# Side-chain replacements in a nanobody against a Gordonia protein

The target was a pyridoxamine 5'-phosphate oxidase putative domain-containing protein from Gordonia.

Target sequence: MSNDPVTVMTDDQAWEMLTGTVFGRVAVSVDDRPDIFPVNVHVDAAAGTILLRTAEGTKLSMMAVNSHVVFETDAFTSRVGWSVVARGRARVLVTTDEVLRADQTPLRPWIPTLKTQYVEITVDRVTGRRFTIGPEPQRIIS

Starting nanobody (VHH), numbered sequentially along its chain: EVQLVESGGGVVQPGGSLRLSCVASRILTDLDVMAWYRQTPGNQRDWLATIGTFDKEVYADSVKGRFTVSRDNAKNTVYLQMNSLRPEDTALYYCRDVTLNYWGQGTLVTVSS

Predicted structure:
Amino acid sequence: MSNDPVTVMTDDQAWEMLTGTVFGRVAVSVDDRPDIFPVNVHVDAAAGTILLRTAEGTKLSMMAVNSHVVFETDAFTSRVGWSVVARGRARVLVTTDEVLRADQTPLRPWIPTLKTQYVEITVDRVTGRRFTIGPEPQRIIS
Amino acid sequence: EVQLVESGGGVVQPGGSLRLSCVASRILTDLDVMAWYRQTPGNQRDWLATIGTFDKEVYADSVKGRFTVSRDNAKNTVYLQMNSLRPEDTALYYCRDVTLNYWGQGTLVTVSS
């Protein structure tokens, strides 16, 4: 029915939406102080992982202290909006083999810098929502 | 309701090629996520390829390098180009509108010598 205002995605659908995305944002926290930053990502649904690349030293330090992170991505058209949230644990890839494997992914940073690190998020839980956008005022549902 | 109509399936010899098409009954945009799956008797549907936001292409390892997903939003159509086909590619192939969670009825591909 095209008039359902909010639909909860199945886990399978949410993972497929993640697989098809190129960017989003990662939320991190230390000592109940949250922070958030945009990232380009590569999602590997079979492995249950999200790969990102960042030169943000403060954010990398926060993930080393508290590995629990959230990745969120969304999009909307004039008719349909959706949001997917992936919760998991981050680790910085440090071994040569891990970095070489990550270099083979189609993941490029938006900002050209000399020092970037790969972060792999192992996803523990994914949730997604789809909502109908109409002519009336609307809110992004999260 | 969205309808997805797959076509282009058929019988082909090993090493051959086929191009599958999936026409959607709705406008597709660069923000839509579409995918291809296949199913053999007695098994669940296996994911093969996704074409995502801004035409990001992602492939299952079993088809990487042999299959190519693409789309033409002016025609509301998604394609799966299948090359170097093997007998184990024999299956019913499904298109999925992941954004709205609709499935097509499938098109049969048979690879036999």

All structures and binding outcomes here are predictions drawn from modelled interfaces, not measurements.

## Design 1: G52D + R96Q + L100N

Introducing G52D + R96Q + L100N into the binder lowered its predicted affinity, so the starting nanobody remained the current lead. Originally, G52 in CDR2 grazed target G20, while in CDR3, R96 formed a salt bridge with target D12 and L100 rested against target V80 and R130. The variant could not be placed reliably on the target. Crowding, a lost charge pair or lost nonpolar contact could each have contributed.

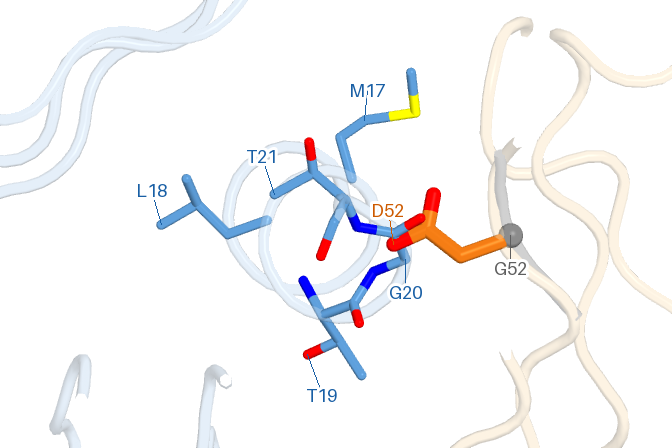
G52D laid onto the earlier design's pose, with the old side chain gray, the new one orange and target residues M17 to T21 blue. Throughout, dashed lines are the polar contacts of just the one model drawn; the text follows the consensus of the predictions, so the two can differ.

## Design 2: A35E

Against the target, the A35E form was predicted to perform worse than the current lead. The small methyl group of A35 in CDR1 had just reached target E16, and the variant had no dependable binding geometry. A longer, negatively charged side chain may have both crowded and repelled that glutamate.

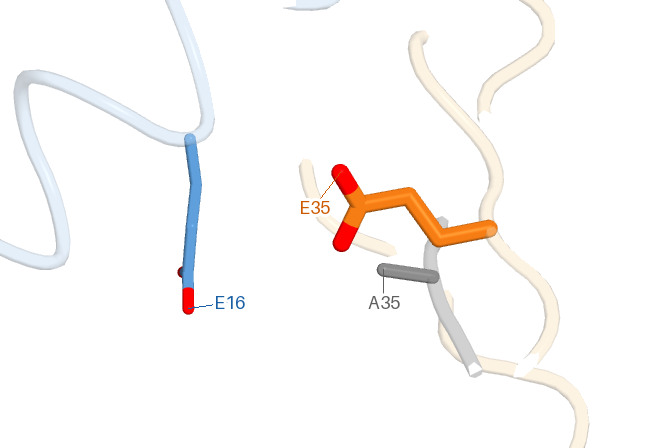
The binder's A35E replacement beside target E16.

## Design 3: T53I + L100I + N101D

In silico, T53I + L100I + N101D raised the expected affinity greatly, and this design became the current lead. In CDR2, I53 preserved the main-chain hydrogen bond with target G20 but gave up the bond that threonine's hydroxyl had made to that residue's backbone. It lay against target T21 as well as W82. In CDR3, I100 only brushed target Q13 and R130, where leucine had packed against V80 and R130, and D101 stayed against target Q13.

Elsewhere, binder V33 and T50 gained contact with target G20 and T19, respectively, while binder L31 left target A75. This comparison alone could not assign the gain to any one replacement.

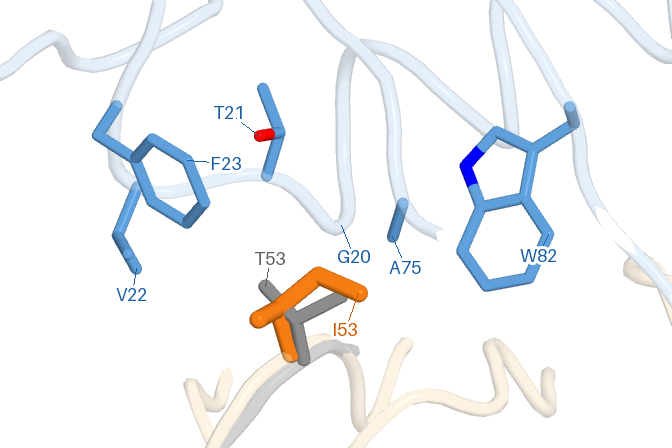
The binder's T53I replacement among target residues including G20, T21 and W82.

## Design 4: T29K + G52H + V58N

Introducing T29K + G52H + V58N sharply lowered the binder's predicted affinity. In the current lead, T29 in CDR1 and G52 in CDR2 made only glancing contact with target T77 and G20, respectively, while V58 in CDR2 sat against target T19. No convincing complex emerged for the variant. Histidine may have been too bulky for the glycine site, or asparagine too polar to stand in for valine, but their effects were not separated.

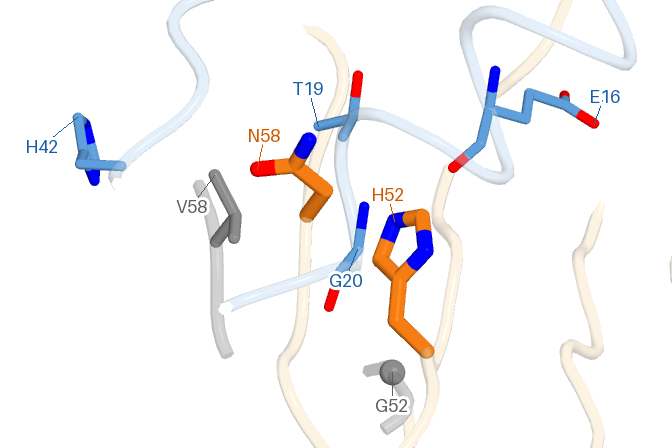
The binder's G52H and V58N replacements with target E16, T19, G20 and H42.

## Design 5: D101N

The D101N form, which restored the original CDR3 asparagine, was computed to bind the target less well than the current lead. Both side chains lay against target Q13. Binder I53 gained packing with target G20, while the binder's framework residue Y37 lost its packing with target E16. Since aspartate and asparagine are nearly the same shape, the result suggested that the negative charge was useful, although the contacts at position 101 did not show why.

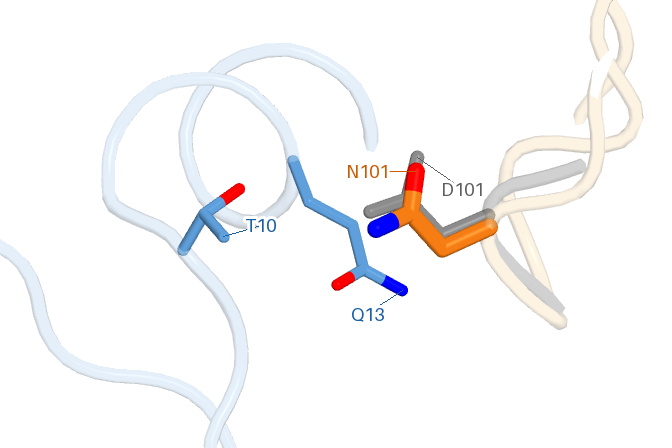
The binder's D101N replacement near target T10 and Q13.

## Design 6: V98K

In silico, V98K was expected to weaken binding severely. V98 in CDR3 had nestled against E16 and M17 on a target helix and made a backbone hydrogen bond to target Q13. With lysine, the binder's placement became uncertain. A long, charged side chain probably could not reproduce valine's compact fit, even with an acidic target residue nearby.

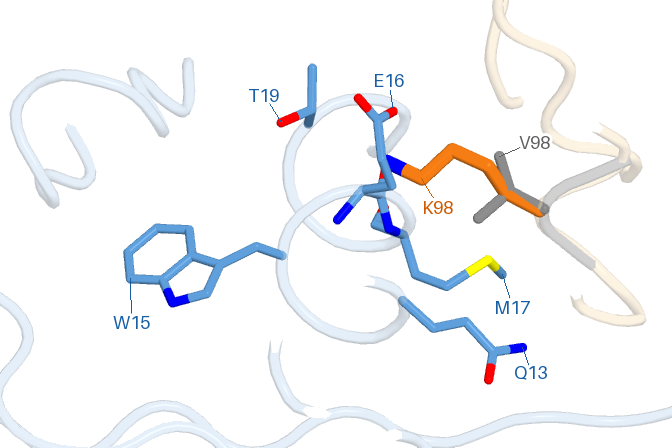
V98K laid onto the earlier design's pose, with target Q13, W15, E16, M17 and T19.

## Design 7: T50F

Introducing T50F into CDR2 caused a large fall in predicted affinity. Threonine had hydrogen-bonded to target E16 and fitted against target T19, whereas the variant gave no trustworthy bound structure. Phenylalanine removed the hydroxyl and added a large ring, which likely needed more room than this site offered.

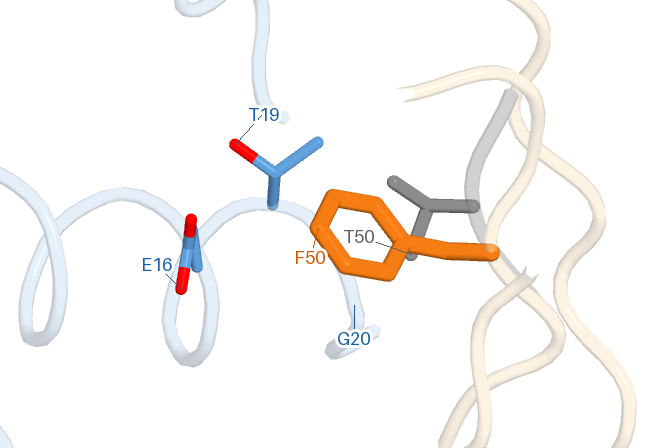
The binder's T50F replacement with target E16, T19 and G20.

## Design 8: R96S

Against the target, the R96S form was predicted to perform far worse than the current lead. The salt bridge from binder R96 to target D12 disappeared, and serine made no lasting contact in its place. Binder W47 and T50 also lost their hydrogen bonds to target E16, and T50 no longer rested on target T19. New contacts from binder V98 and D101 to target R130 did not compensate. Arginine's reach and charge appeared to help hold the binder against this acidic stretch.

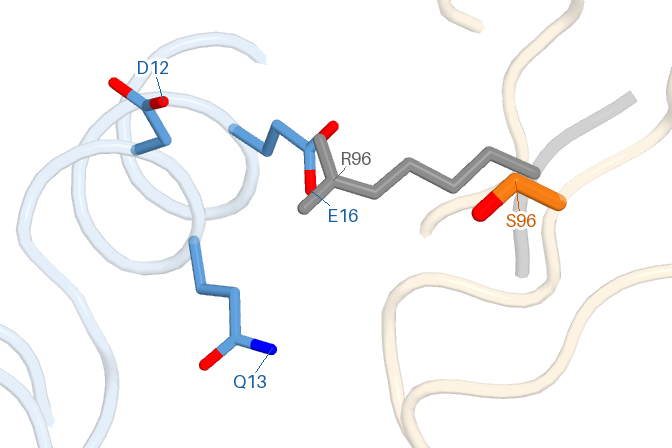
The binder's R96S replacement with target D12, Q13 and E16.

## Design 9: K56L

In silico, K56L lowered the expected affinity. K56 in CDR2 had donated a hydrogen bond to the backbone of target T21 while lying against target V22. Leucine packed along target G20, T21 and V22, and binder L31 picked up contacts with target A75, F76 and W82. The broader contact apparently did not repay the loss of lysine's charged, hydrogen-bonding tip.

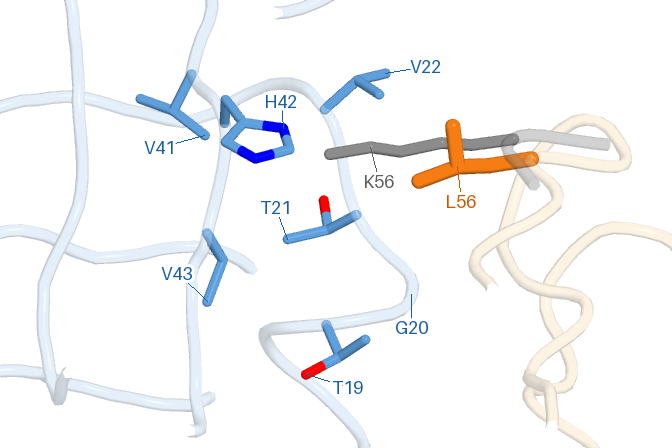
The binder's K56L replacement with target T19 to V22 and V41 to V43.

## Design 10: I100N

Introducing I100N into CDR3 greatly reduced the predicted affinity. Isoleucine had only skimmed target Q13 and R130, and asparagine actually gained a hydrogen bond to R130, so the contacts did not explain the loss. One possibility was that stripping water from the polar amide cost more than the new bond returned.

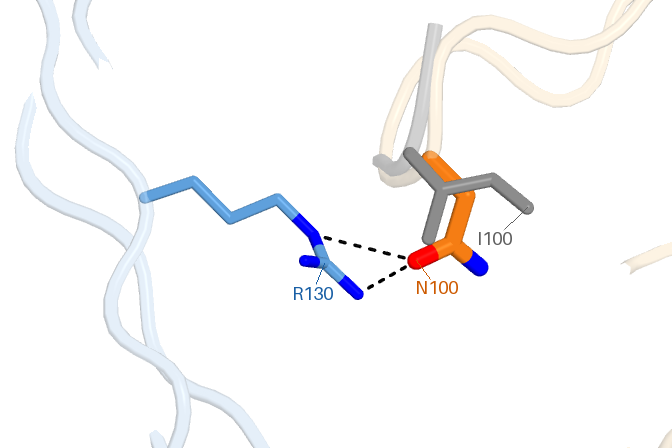
The binder's I100N replacement beside target R130.

## Design 11: T50S

The T50S form was modelled as binding the target far more weakly than the current lead, and its orientation was unresolved. Serine retained a hydroxyl like the one that had bonded to target E16, but lacked threonine's methyl group. This suggested that the branched shape of binder T50, and perhaps its fit against target T19, supplied something a hydroxyl alone could not.

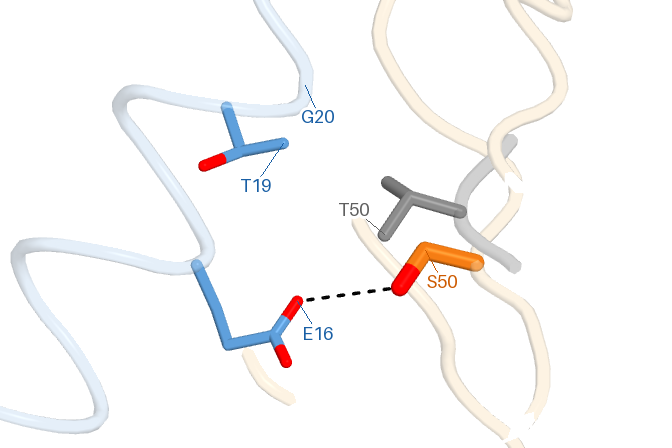
The binder's T50S replacement with target E16, T19 and G20.

## Design 12: T50S + G52N + K56R

In silico, T50S + G52N + K56R cut the expected affinity steeply. These CDR2 positions had met the target around E16, T19, G20, T21 and V22, but the variant yielded no reliable complex from which to read new contacts. T50S had already been very damaging alone and might have sufficed here, so little could be concluded about G52N or K56R.

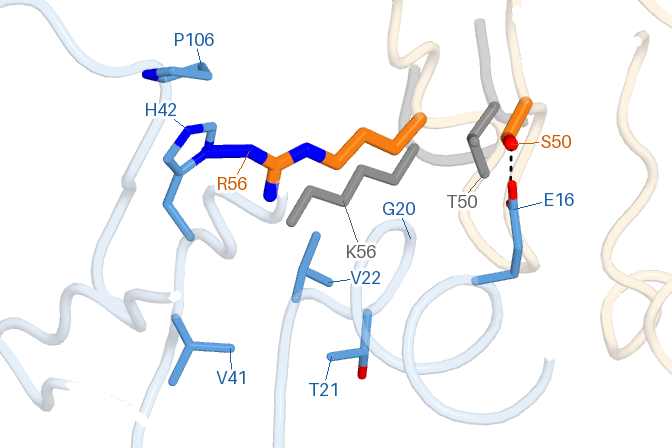
The binder's K56R and T50S replacements with target residues including E16, T21, V22 and H42.

## Design 13: I53T

Introducing I53T into the binder raised its predicted affinity, and this design became the current lead. The restored threonine gave up isoleucine's packing with target T21 and W82, but regained the side-chain hydrogen bond to the backbone of target G20 and kept the main-chain one. Satisfying that backbone may have been worth more than the nonpolar contact.

The surrounding contacts also shifted. Binder K56 gained a hydrogen bond to target H42, and binder R96 packed against target E16 and formed a salt bridge with it, while binder Y37, W47 and T50 lost interactions with that glutamate. Only L100I + N101D now remained from design 3, so the advance over the start did not require T53I.

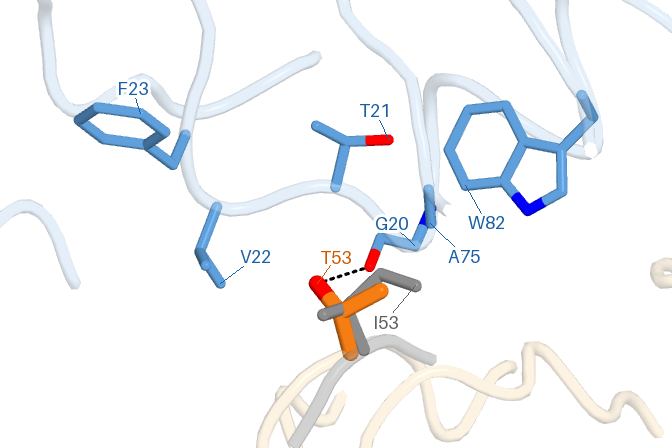
The binder's I53T replacement among target residues including G20, T21 and W82.

## Design 14: D101R

Against the target, the D101R form was predicted to fare much worse than the current lead. In that lead, binder D101 hydrogen-bonded to target Q13 and lay against target R130 in a salt bridge. The variant had no well-defined binding mode. Reversing the charge probably turned attraction into repulsion, in keeping with the smaller loss seen when D101N merely neutralized it.

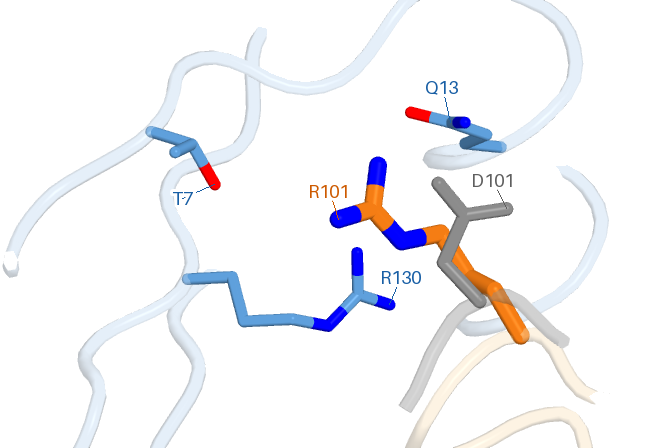
The binder's D101R replacement with target T7, Q13 and R130.

## Design 15: T50V + F54M + K56R

In silico, T50V + F54M + K56R, all in CDR2, reduced the expected affinity. V50 kept contact with target T19 and added G20, and M54 settled against target V22, which phenylalanine had hardly reached. R56 retained the contact with target V22 and the hydrogen bond to H42, and added packing with G20, but lost lysine's bond to the backbone of target V41.

Among other shifts, binder Y37 and W47 regained contact with target E16, while binder R96 lost its packing there and binder V33 left target G20. No single replacement could be blamed. Still, the complex stayed well defined with valine at position 50, consistent with a preference for a small, branched side chain.

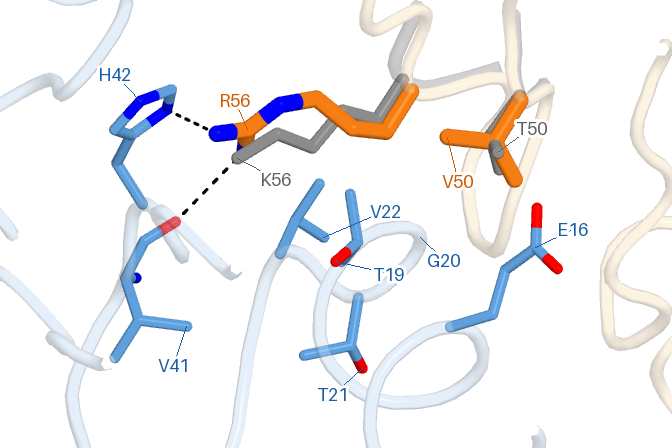
The binder's K56R and T50V replacements with target residues including T19, G20, V22, V41 and H42.

## Design 16: V98E

Introducing V98E into CDR3 lowered the predicted affinity drastically. In the current lead, V98 rested on target E16 and M17 while its backbone bonded to target R130. The variant could not be positioned with confidence, and repulsion from target E16 was one plausible cause. Because lysine had also fared badly here, however, the simpler inference was that the site favored a compact nonpolar group over either charge.

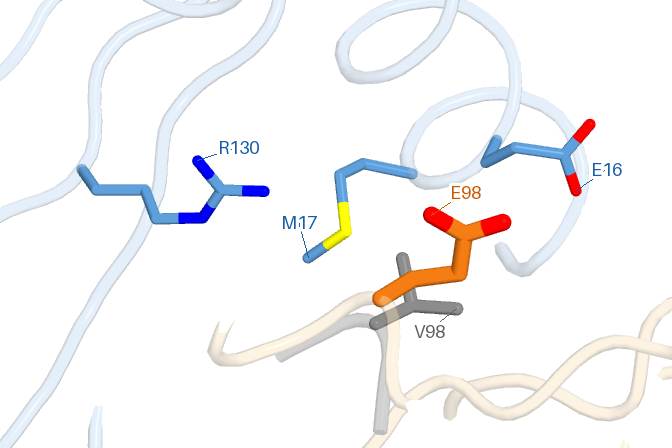
The binder's V98E replacement with target E16, M17 and R130.

## Design 17: T50S

The T50S form, this time made with T53 in place, was predicted to perform far worse than the current lead and again lacked a credible bound structure. In this lead, binder T50 touched target T19 without hydrogen-bonding to target E16. The repeated loss therefore strengthened the inference that threonine's methyl group and branched shape mattered.

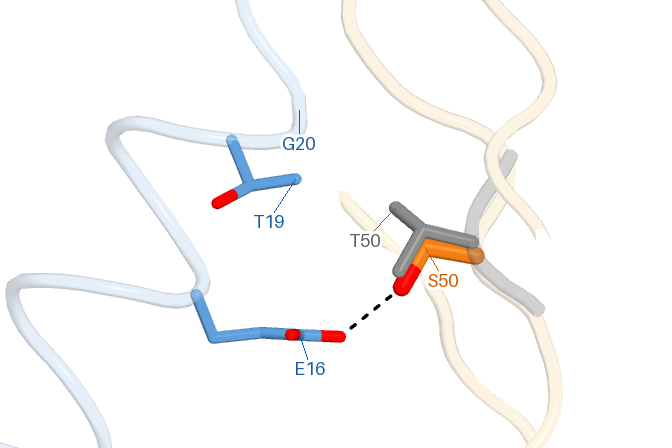
The binder's T50S replacement near target E16, T19 and G20.

## Design 18: V33I

In silico, V33I raised the expected affinity, and the design became the current lead. V33 in CDR1 had lain against target M17 and G20. Isoleucine preserved those contacts and also reached target W82. Its extra carbon probably filled space beside the indole ring while keeping valine's branched, nonpolar character.

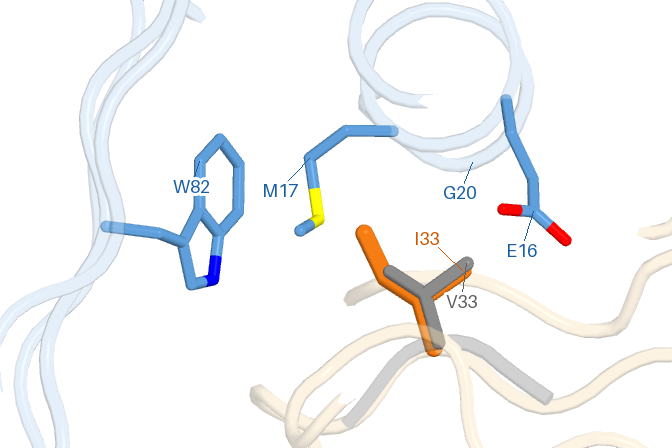
The binder's V33I replacement with target E16, M17, G20 and W82.

## V33I + L100I + N101D and the target's preferences

The best design overall carried V33I + L100I + N101D. It was predicted to bind far better than the starting nanobody, and its interface was modelled with confidence.

Final sequence: EVQLVESGGGVVQPGGSLRLSCVASRILTDLDIMAWYRQTPGNQRDWLATIGTFDKEVYADSVKGRFTVSRDNAKNTVYLQMNSLRPEDTALYYCRDVTIDYWGQGTLVTVSS

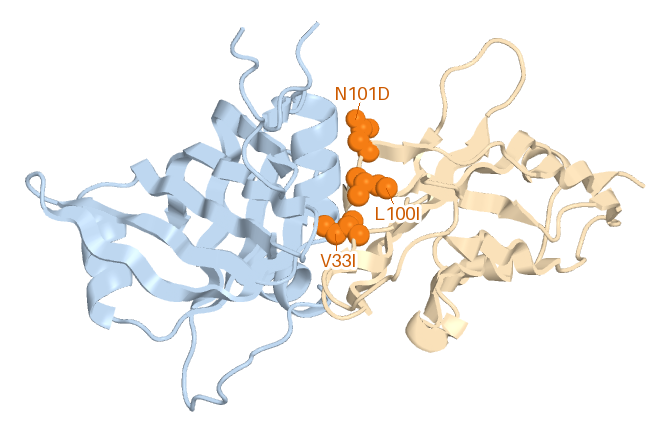
The whole final complex, with the target pale blue, the binder pale orange and the side chains changed by V33I + L100I + N101D as orange spheres.

The predictions favored compact, branched side chains against the target helix running through E16, M17, T19 and G20. On the binder these were isoleucine at 33, threonine at 50 and valine at 98, with V58 also resting on target T19. Beside that patch, they favored hydrogen-bond donors over purely nonpolar groups: T53 for the backbone of target G20, and K56 for target H42 and the backbone of T21.

They also favored complementary charges in CDR3. Binder R96 paired with target E16 despite lying near the like-charged target R130, and binder Y37 hydrogen-bonded to the same glutamate. Binder D101 engaged target Q13 and R130, and the backbones of binder V98 and T99 also bonded to that arginine. At position 100, a nonpolar side chain was preferred to asparagine, and the final isoleucine lay against target V80.

The modelled outcomes argued against glutamate at binder position 35, either charge at 98, serine or phenylalanine at 50, and removing the charge at 56, 96 or 101. Larger residues at 52 appeared only in unfavorable combinations, so keeping glycine there was the cautious choice, though it was never tested alone.